The target is an AP endonuclease from Bifidobacteriaceae.

Target sequence: MTTIGINTLVYMSELNDGTPQSAILPVIAAHGVTLAEVRREYITEDGEFDAIAAAAKKHGLDLFYSVPESITIDGAAHPNFTGFLDEAKRMGVKNVKFNQGDVKDVDASVIAGLDAEAAAHGVTLTIENDQTPQNGTFACTEASLAHIAEVGGRIGYTFDLGNWFWRGENADEAFAKLREKITVFHLKNVNGAASREELSTTMLEDGVIDWRAMLPQLDPEVPVFLEFPIEADHVGEQVATLRSAVA

Starting nanobody, numbered sequentially along the chain: QVQLVESGGGSVQAGGSLRLSCAASGNTSDIFAVGWFRQAPGKEREGVAALIVGEGVTYYADSVKGRFTVSLDNAKNTVYLQMNSLKPEDTALYYCAAKVGPDGFNWRRTKYFDYWGQGTQVTVSA

A model of the two together, with the target as the first chain:
């Protein structure tokens, strides 16, 4: 049974108005969702880590954690890698997502160290294809994942369906080539505009990506997150749409 | 590789108006959002206003809401900050900043913007 999650980016308007993520988690749970992904860039006070943990426990949510930092920099782990994992452990999260950085180029011992530390903190790790040329191209993503596999690494892959459009790359082709590596799936749809200035996410039924054809091809253990801005009064509809598609 | 150049700063008496400009050049098609920040003497740099490109969504700090307006002229690749009803507390060095892509975006935080202008001084006398 596919687990549906909500990344707090869904509530970008509320986040940018200053609503803490701990206050968003009960809203997520009210949609019948048991998995949320919180974002480090919206944690601005130390006490929010504890508030997130408490809200997740109170409302029966499992947590993932998105850290918008490179997992490796200049051939080594990010200088604050342990700090990010300490935050994750403090919140009781299951997975921590990073940007790729130069992970495709680091020694095998660096990747082994990242894995050992993740295991010691009780978390799994993923890297993501984001919207940047450094961390989001098919070539970069494929090289990172291939290197991790070659050295026996355990770092998984958060596949972001819509981000390929910001790189001018074909999402269907990327999915077909990478699907066996996917351990977390970020679902969004896009209008398909040719210019980045006009390119935007849409409601799931309104975009150009046939995401319904992709979801049955995922391993059932791969969680699927809504991960795009949605007006609050439309979130229930989008959750129902996704739930129907994975049923 | 985006370059940002602010202009339009200056001195004005309380109650006056100024319009700041932030001209962007280089690979501007990758810009997701433009933010205005300010740093008053002895204070940390703070977010003032921001605009998300494409959708046109804007955000404002409570201290400037209703007085400042951010806008975009796509033809000129220029973001404006219209500052009305200026107060001495608005005296600061004003910066524009650009964010590439939505990942890690928080309009209030300097860390999450990728490119910065040099700043333009605004001085509001009592």
């Amino acid at each position: 049974m596919t687990t549906i999650g909500i990344n707090t980016l869904v509530y970008m308007s509320e986040l940018n108005d200053g609503t803490p993520q701990s206050a968003i988690l009960p809203v997520i749970a009210a949609h019948g969702v048991t998995l949320a992904e919180v974002r480090r860039e919206y944690i601005t006070e130390d006490g929010e880590f504890d508030a997130i943990a408490a809200a997740a426990k109170k409302h029966g949510l499992d947590l993932f954690y998105s850290v918008p930092e490179s997992i490796t920099i200049d051939g080594a782990a990010h200088p604050n890698f342990t700090g990010f994992l300490d935050e994750a452990k403090r919140m009781g999260v299951k997975n921590v997502k990073f940007n790729q950085g130069d992970v495709k180029d680091v020694d095998a011992s660096v990747i082994a160290g990242l894995d050992a530390e993740a295991a010691a903190h009780g978390v799994t790790l993923t890297i993501e294809n984001d919207q940047t040329p450094q961390n989001g191209t098919f070539a970069c993503t494929e090289a990172s994942l291939a290197h991790i596999a070659e050295v026996g690494g355990r770092i998984g892959y958060t596949f972001d369906l819509g981000n390929w459009f910001w790189r001018g790359e074909n999402a269907d082709e990327a999915f077909a080539k990478l699907r066996e590596k996917i351990t977390v799936f970020h679902l969004k749809n896009v209008n398909g505009a040719a210019s980045r200035e006009e390119l935007s996410t849409t409601m799931l039924e309104d975009g150009v990506i046939d995401w319904r054809a992709m979801l049955p091809q995922l391993d059932p253990e791969v969680p699927v997150f809504l991960e795009f801005p949605i007006e609050a009064d439309h979130v229930g509809e989008q959750v129902a749409t996704l739930r129907s598609a994975v049923a | 590789q985006v370059q940002l150049v602010e202009s339009g700063g200056g001195s004005v008496q309380a109650g006056g108006s100024l319009r700041l400009s932030c001209a962007a050049s280089g690979n501007t098609s990758d810009i997701f959002a433009v933010g205005w920040f300010r740093q008053a003497p002895g204070k940390e740099r703070e977010g003032v206003a921001a605009l998300i490109v494409g959708e046109g969504v804007t955000y404002y700090a409570d201290s400037v809401k209703g007085r400042f307006t951010v806008s975009l002229d796509n033809a000129k690749n220029t973001v404006y900050l219209q500052m009305n009803s200026l107060k001495p507390e608005d005296t600061a060095l004003y910066y524009c900043a650009a964010k590439v892509g939505p990942d890690g975006f928080n309009w209030r935080r300097t860390k999450y913007f990728d490119y910065w202008g040099q700043g333009t001084q605004v001085t509001v006398s009592a």

Every structure and outcome here comes from a computer prediction, and none has been measured in an experiment.

What happens with Y to V at position 112 of the starting design, our first reference? This CDR3 tyrosine rests against the target's E41.

Result: The mutant ranks far worse and cannot be placed reliably on the target. Valine is probably too short to cover the surface that the ring reaches. The reference keeps Y112.

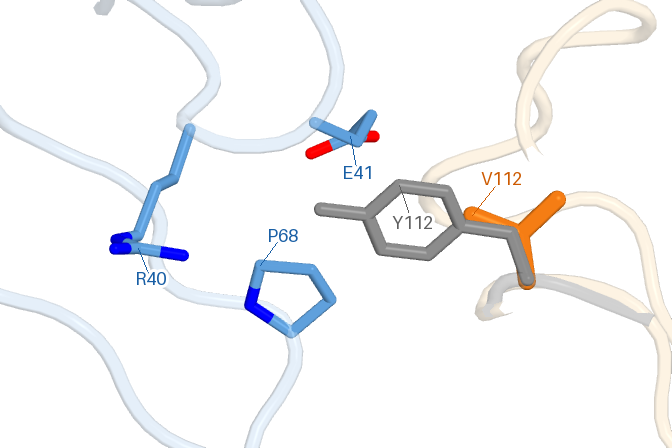
Y112V overlaid on the reference pose near target R40, E41 and P68, with the old side chain gray, the new one orange and target residues blue. The close-ups each come from a single predicted structure, whose polar contacts are dashed; the text counts only contacts that most of the models share.

How does CDR3 respond to G to R at position 101 together with N to F at position 106? G101 only grazes target Q131, while N106 hydrogen-bonds to the backbone of target E41 and leans on Y42.

Result: The pair is predicted to be severely damaging, leaving no trustworthy docking arrangement, and is dropped. Phenylalanine cannot make asparagine's hydrogen bond, and arginine may crowd a spot that held no side chain. Either could be responsible.

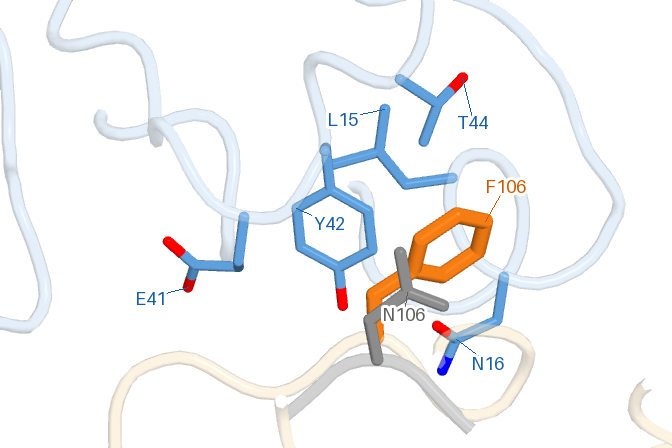
N106F near target N16, E41, Y42 and T44.

What about S to F at position 29, in CDR1, with W to F at position 107, in CDR3? S29 has faint contact with target R196 and E197. W107 lies against target N16 and hydrogen-bonds to its backbone.

Result: The predicted effect is positive, and this mutant becomes the reference. F29 settles against target R196, and F107 stays on N16 without the hydrogen bond. Binder I31 gains a backbone hydrogen bond to R196, while binder D30 loses its salt bridge to R196 and Y59 its hydrogen bond to N16. A ring may suit arginine's long, flat-ended side chain better than serine does, but neither edit can be credited alone.

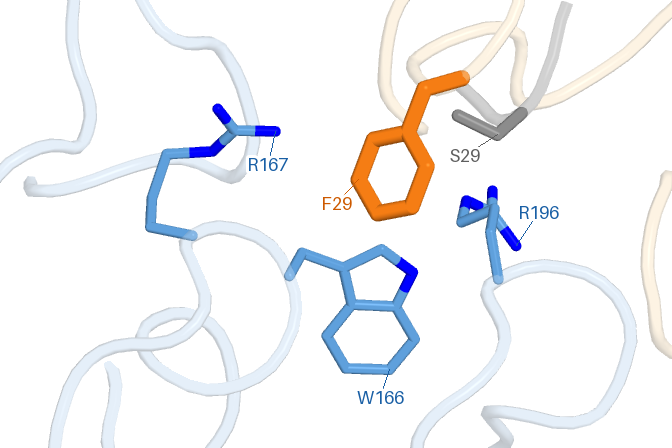
S29F near target W166, R167 and R196.

Next, how do V to Y at position 100 and N to V at position 106 fare? In CDR3, V100 sits against target T132, and N106 holds the E41 backbone while touching Y42.

Result: This mutant ranks far below the reference and is set aside, its placement uncertain. Valine, like phenylalanine earlier, removes the amide at 106, which suggests that its hydrogen bond matters. Both mutants carry a second edit, though, and here the bulky tyrosine could also be at fault.

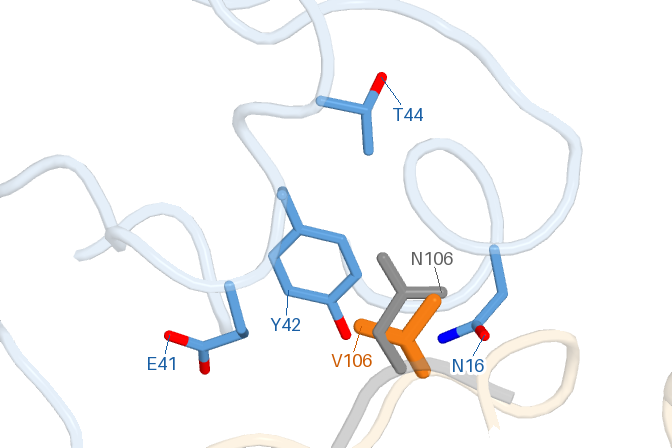
N106V near target N16, E41, Y42 and T44.

What follows from R to Y at position 108 plus Y to D at position 112? R108, in CDR3, hydrogen-bonds to the backbone of target N16. In the current reference, Y112 touches target E41, P68 and E69 and hydrogen-bonds to E69.

Result: The predicted effect is strongly negative, with no dependable model of the complex, so neither edit is kept. Aspartate would put a negative charge near target glutamates, and tyrosine may not reproduce the arginine's bond. Their separate contributions are unclear.

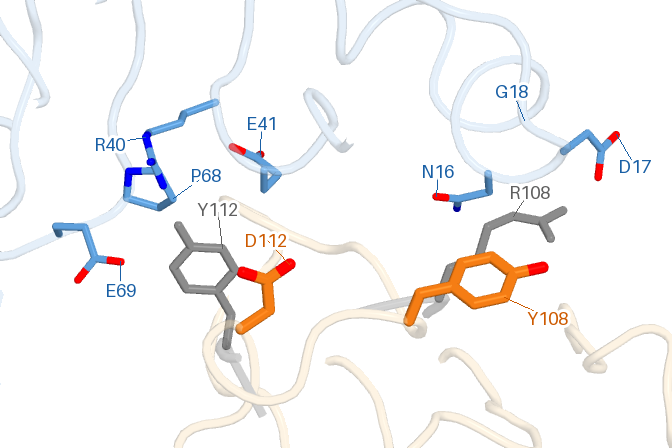
Y112D and R108Y near target N16, D17, R40, E41, P68 and E69.

How does P to L at position 102 change things? This CDR3 proline lies against target Q131.

Result: The edit is predicted to be advantageous and joins the reference. L102 reaches L9 on a target helix, and its backbone hydrogen-bonds to Q131. The likely gain is hydrophobic contact between the leucines. Replacing proline also frees a backbone NH and lets the loop adjust.

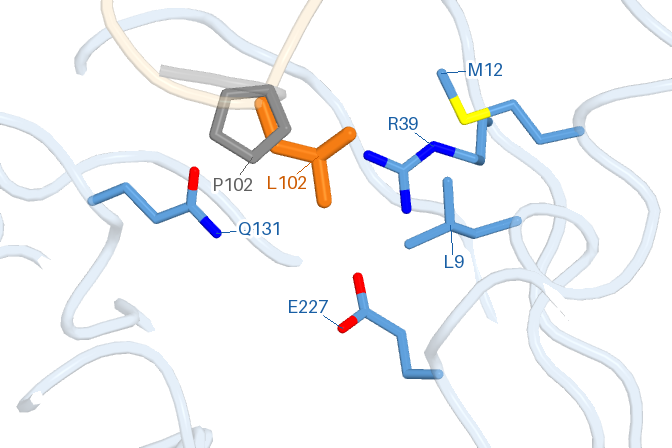
P102L near target L9, M12, R39, Q131 and E227.

Over in CDR2, what does Y to S at position 59 do? The tyrosine rests on target N16.

Result: It ranks much worse, so Y59 stays. Serine still touches N16 and even hydrogen-bonds to it, and binder N106 gains contact with target E41. However, binder Y112 loses its contact with P68 and its hydrogen bond to E69. The large ring may help seat the whole nanobody in a way that a small polar group cannot.

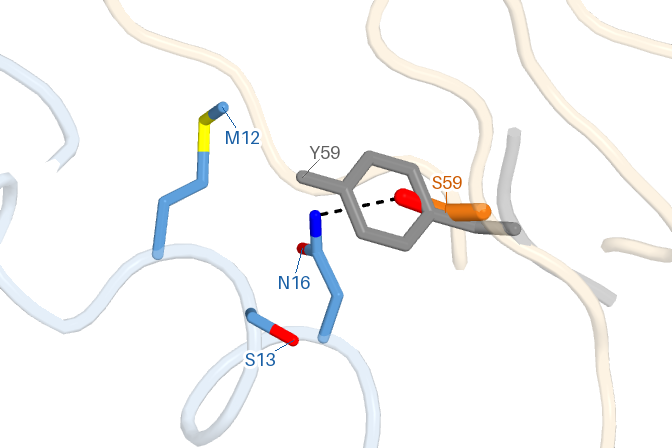
Y59S near target M12, S13 and N16.

What comes of E to D at position 55 combined with R to K at position 109? E55, in CDR2, touches target S200, and R109, in CDR3, touches target T44.

Result: The pair is predicted to be tolerated, ranking about level with the reference, which is unchanged. D55 only skims S200, and K109 has no consistent partner. Both edits preserve charge while shortening reach, so the original contacts probably contribute little.

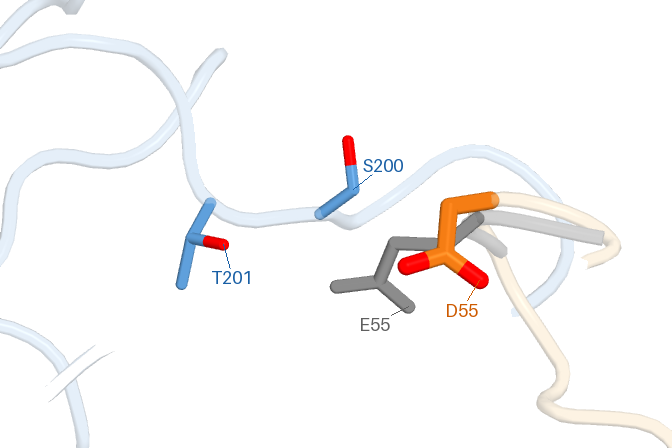
E55D near target S200 and T201.

What does Y to D at position 112 do on its own? The reference tyrosine spans target E41, P68 and E69, with a hydrogen bond to E69.

Result: The edit is predicted to be highly damaging and is discarded. D112 retains only a trace of contact with E41. Binder N106 and R109 move against E41, R109 comes near the like-charged target R40, and framework K65 loses its salt bridge to target D17. Charge repulsion may contribute, but uncharged valine also ranks far worse here, so loss of the ring is the likelier common cause.

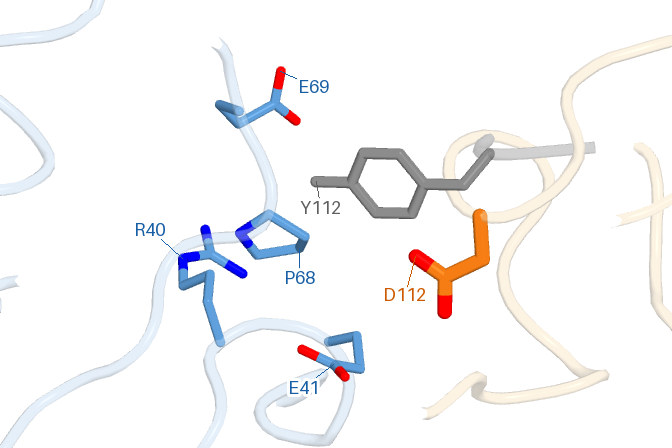
Y112D near target R40, E41, P68 and E69.

How about G to H at position 54 alongside F to Q at position 107? G54, in CDR2, brushes the target loop at R196, E197, L199 and S200, and F107 covers target N16.

Result: The mutant ranks far worse, cannot be docked with any certainty, and is not carried forward. Histidine may not fit where glycine approaches the loop, and glutamine gives up a flat aromatic face. The blame could lie with either or both.

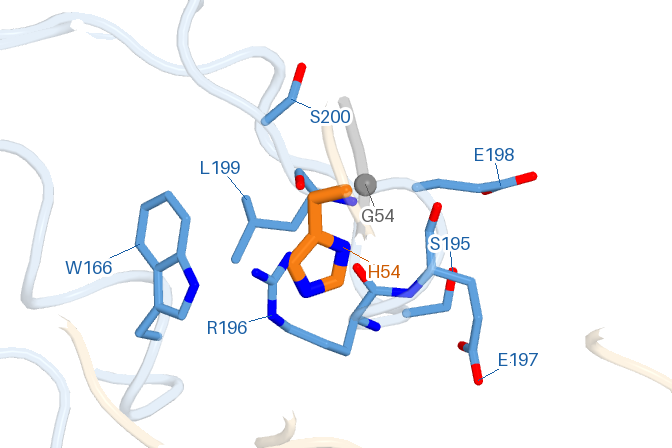
G54H overlaid on the reference pose near target W166, R196, E197, L199 and S200.

What is the effect of F to Y at position 105 with Y to Q at position 112? F105, in CDR3, makes a backbone hydrogen bond to target Y42, and Y112 lies across target E41, P68 and E69.

Result: The predicted effect is large and negative, and the reference stands. Y105 touches target L9, M12, R39 and Y42 and makes backbone hydrogen bonds to E41 and Y42, but Q112 hardly reaches E41. Binder D30, Y59 and V100 lose contact with target P133, N16 and T132, respectively, though L102 and N106 gain contact with Q131 and E41. Given the other edits at 112, losing that ring is the likelier culprit, and the value of Y105 alone is unknown.

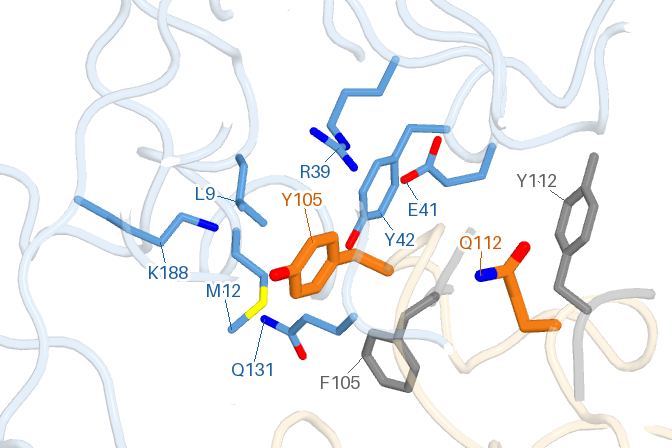
F105Y and Y112Q near target L9, M12, R39, E41 and Y42.

How does L to I at position 102 compare? The leucine contacts target L9 and makes a backbone hydrogen bond to Q131.

Result: The predicted effect is neutral, and L102 remains. Isoleucine preserves both interactions and also rests against Q131. Binder F107 gains a backbone hydrogen bond to target N16, and R109 bonds to the backbone of target I43, without lifting the rank. This site seems to accept either branched hydrophobic shape.

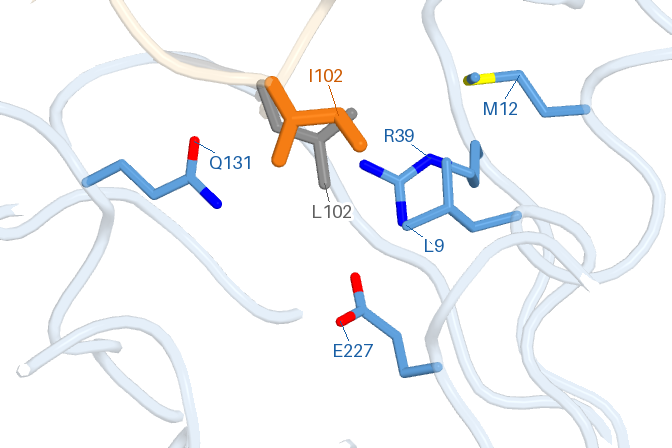
L102I near target L9, M12, R39, Q131 and E227.

In CDR1, what happens with I to V at position 31? I31 meets target R196 through a backbone hydrogen bond.

Result: The mutant ranks about the same, so the reference keeps I31. Valine makes the same bond, as expected for an interaction that does not use the side chain.

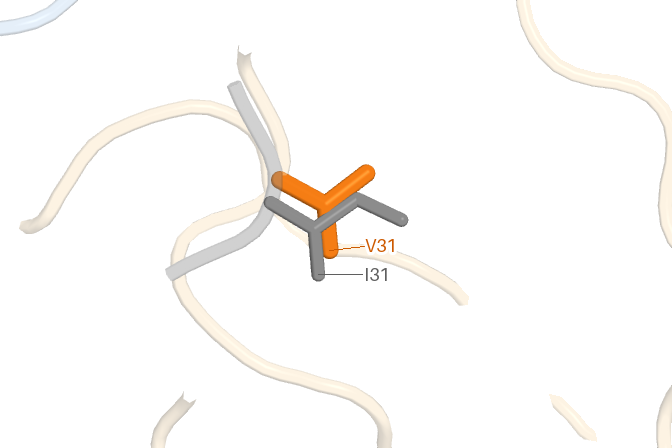
I31V, with no target residue close enough to be drawn.

What does F to I at position 29 do? In the current reference, this ring lies against target W166, S195 and R196.

Result: The edit is predicted to be tolerated but is not adopted. I29 touches only R196. Binder V53 stops resting against R196, while D103 gains contact with target P68. A hydrophobic side chain against R196 appears to be enough, aromatic or not.

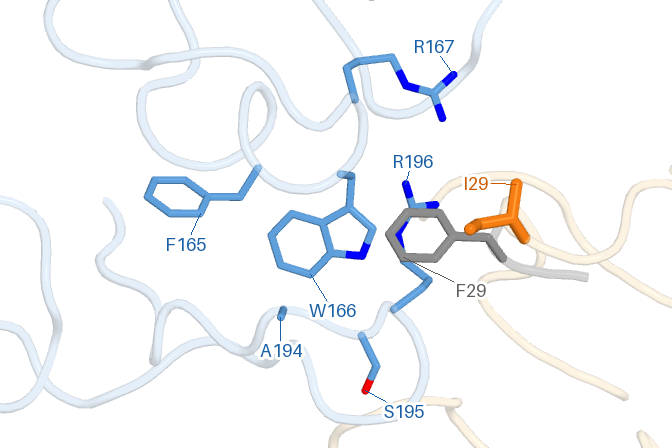
F29I near target W166, R167, S195 and R196.

And how does F to L at position 107 fare? The phenylalanine lies on target N16.

Result: It ranks far worse, with no reliable placement on the target, and F107 is retained. Because tryptophan and phenylalanine both sit here while leucine does not, a flat ring against the asparagine seems to matter more than hydrophobicity alone.

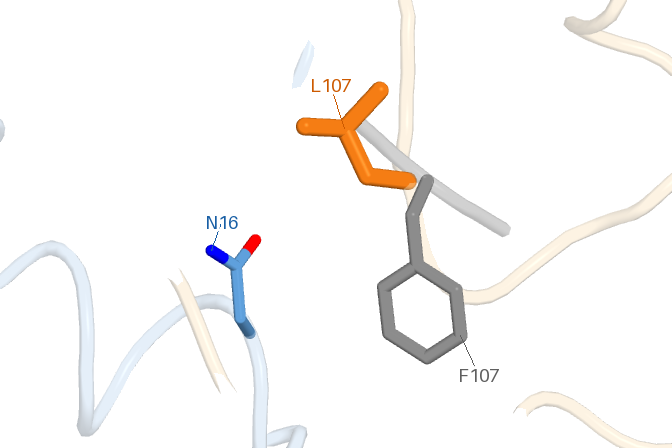
F107L near target N16.

The best design overall carries S29F, P102L and W107F. It ranks far better than the start, and its interface is predicted with confidence.

Final sequence: QVQLVESGGGSVQAGGSLRLSCAASGNTFDIFAVGWFRQAPGKEREGVAALIVGEGVTYYADSVKGRFTVSLDNAKNTVYLQMNSLKPEDTALYYCAAKVGLDGFNFRRTKYFDYWGQGTQVTVSA

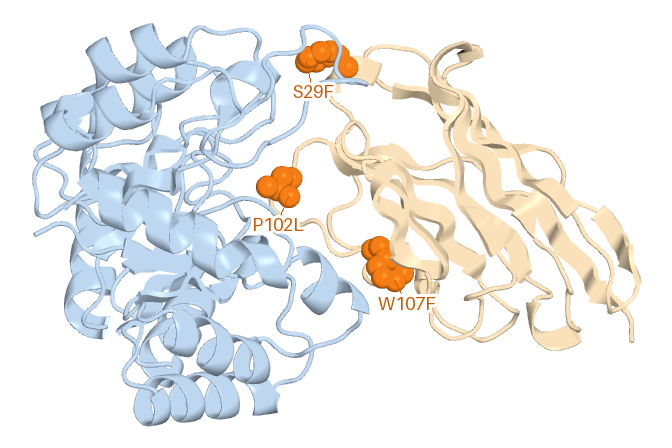
The final complex, with the target pale blue, the binder pale orange and the side chains that differ from the start as orange spheres.

So what does this target want from a binder? The predictions favor aromatic rings at binder positions 59 and 107, against target N16, and tyrosine at 112, across target E41, P68 and E69. They favor leucine or isoleucine at 102, reaching target L9. Phenylalanine and isoleucine serve about equally at 29, beside target R196.

Polar contacts complete the modelled interface. Binder G104, F105 and N106 hydrogen-bond along target E41 and Y42, and R108 bonds to the N16 backbone. Binder D103 forms salt bridges with target R39 and K97, as D30 does with R167 and K111 with E69, although those residues are never edited.

Conservative edits at 31, 55 and 109 make little predicted difference. The main thing to avoid is trading the rings at 59, 107 or 112 for smaller, nonaromatic side chains. Bulky replacements at 54, 100 and 101, and the loss of N106 or R108, also call for caution, though that evidence comes only from paired edits.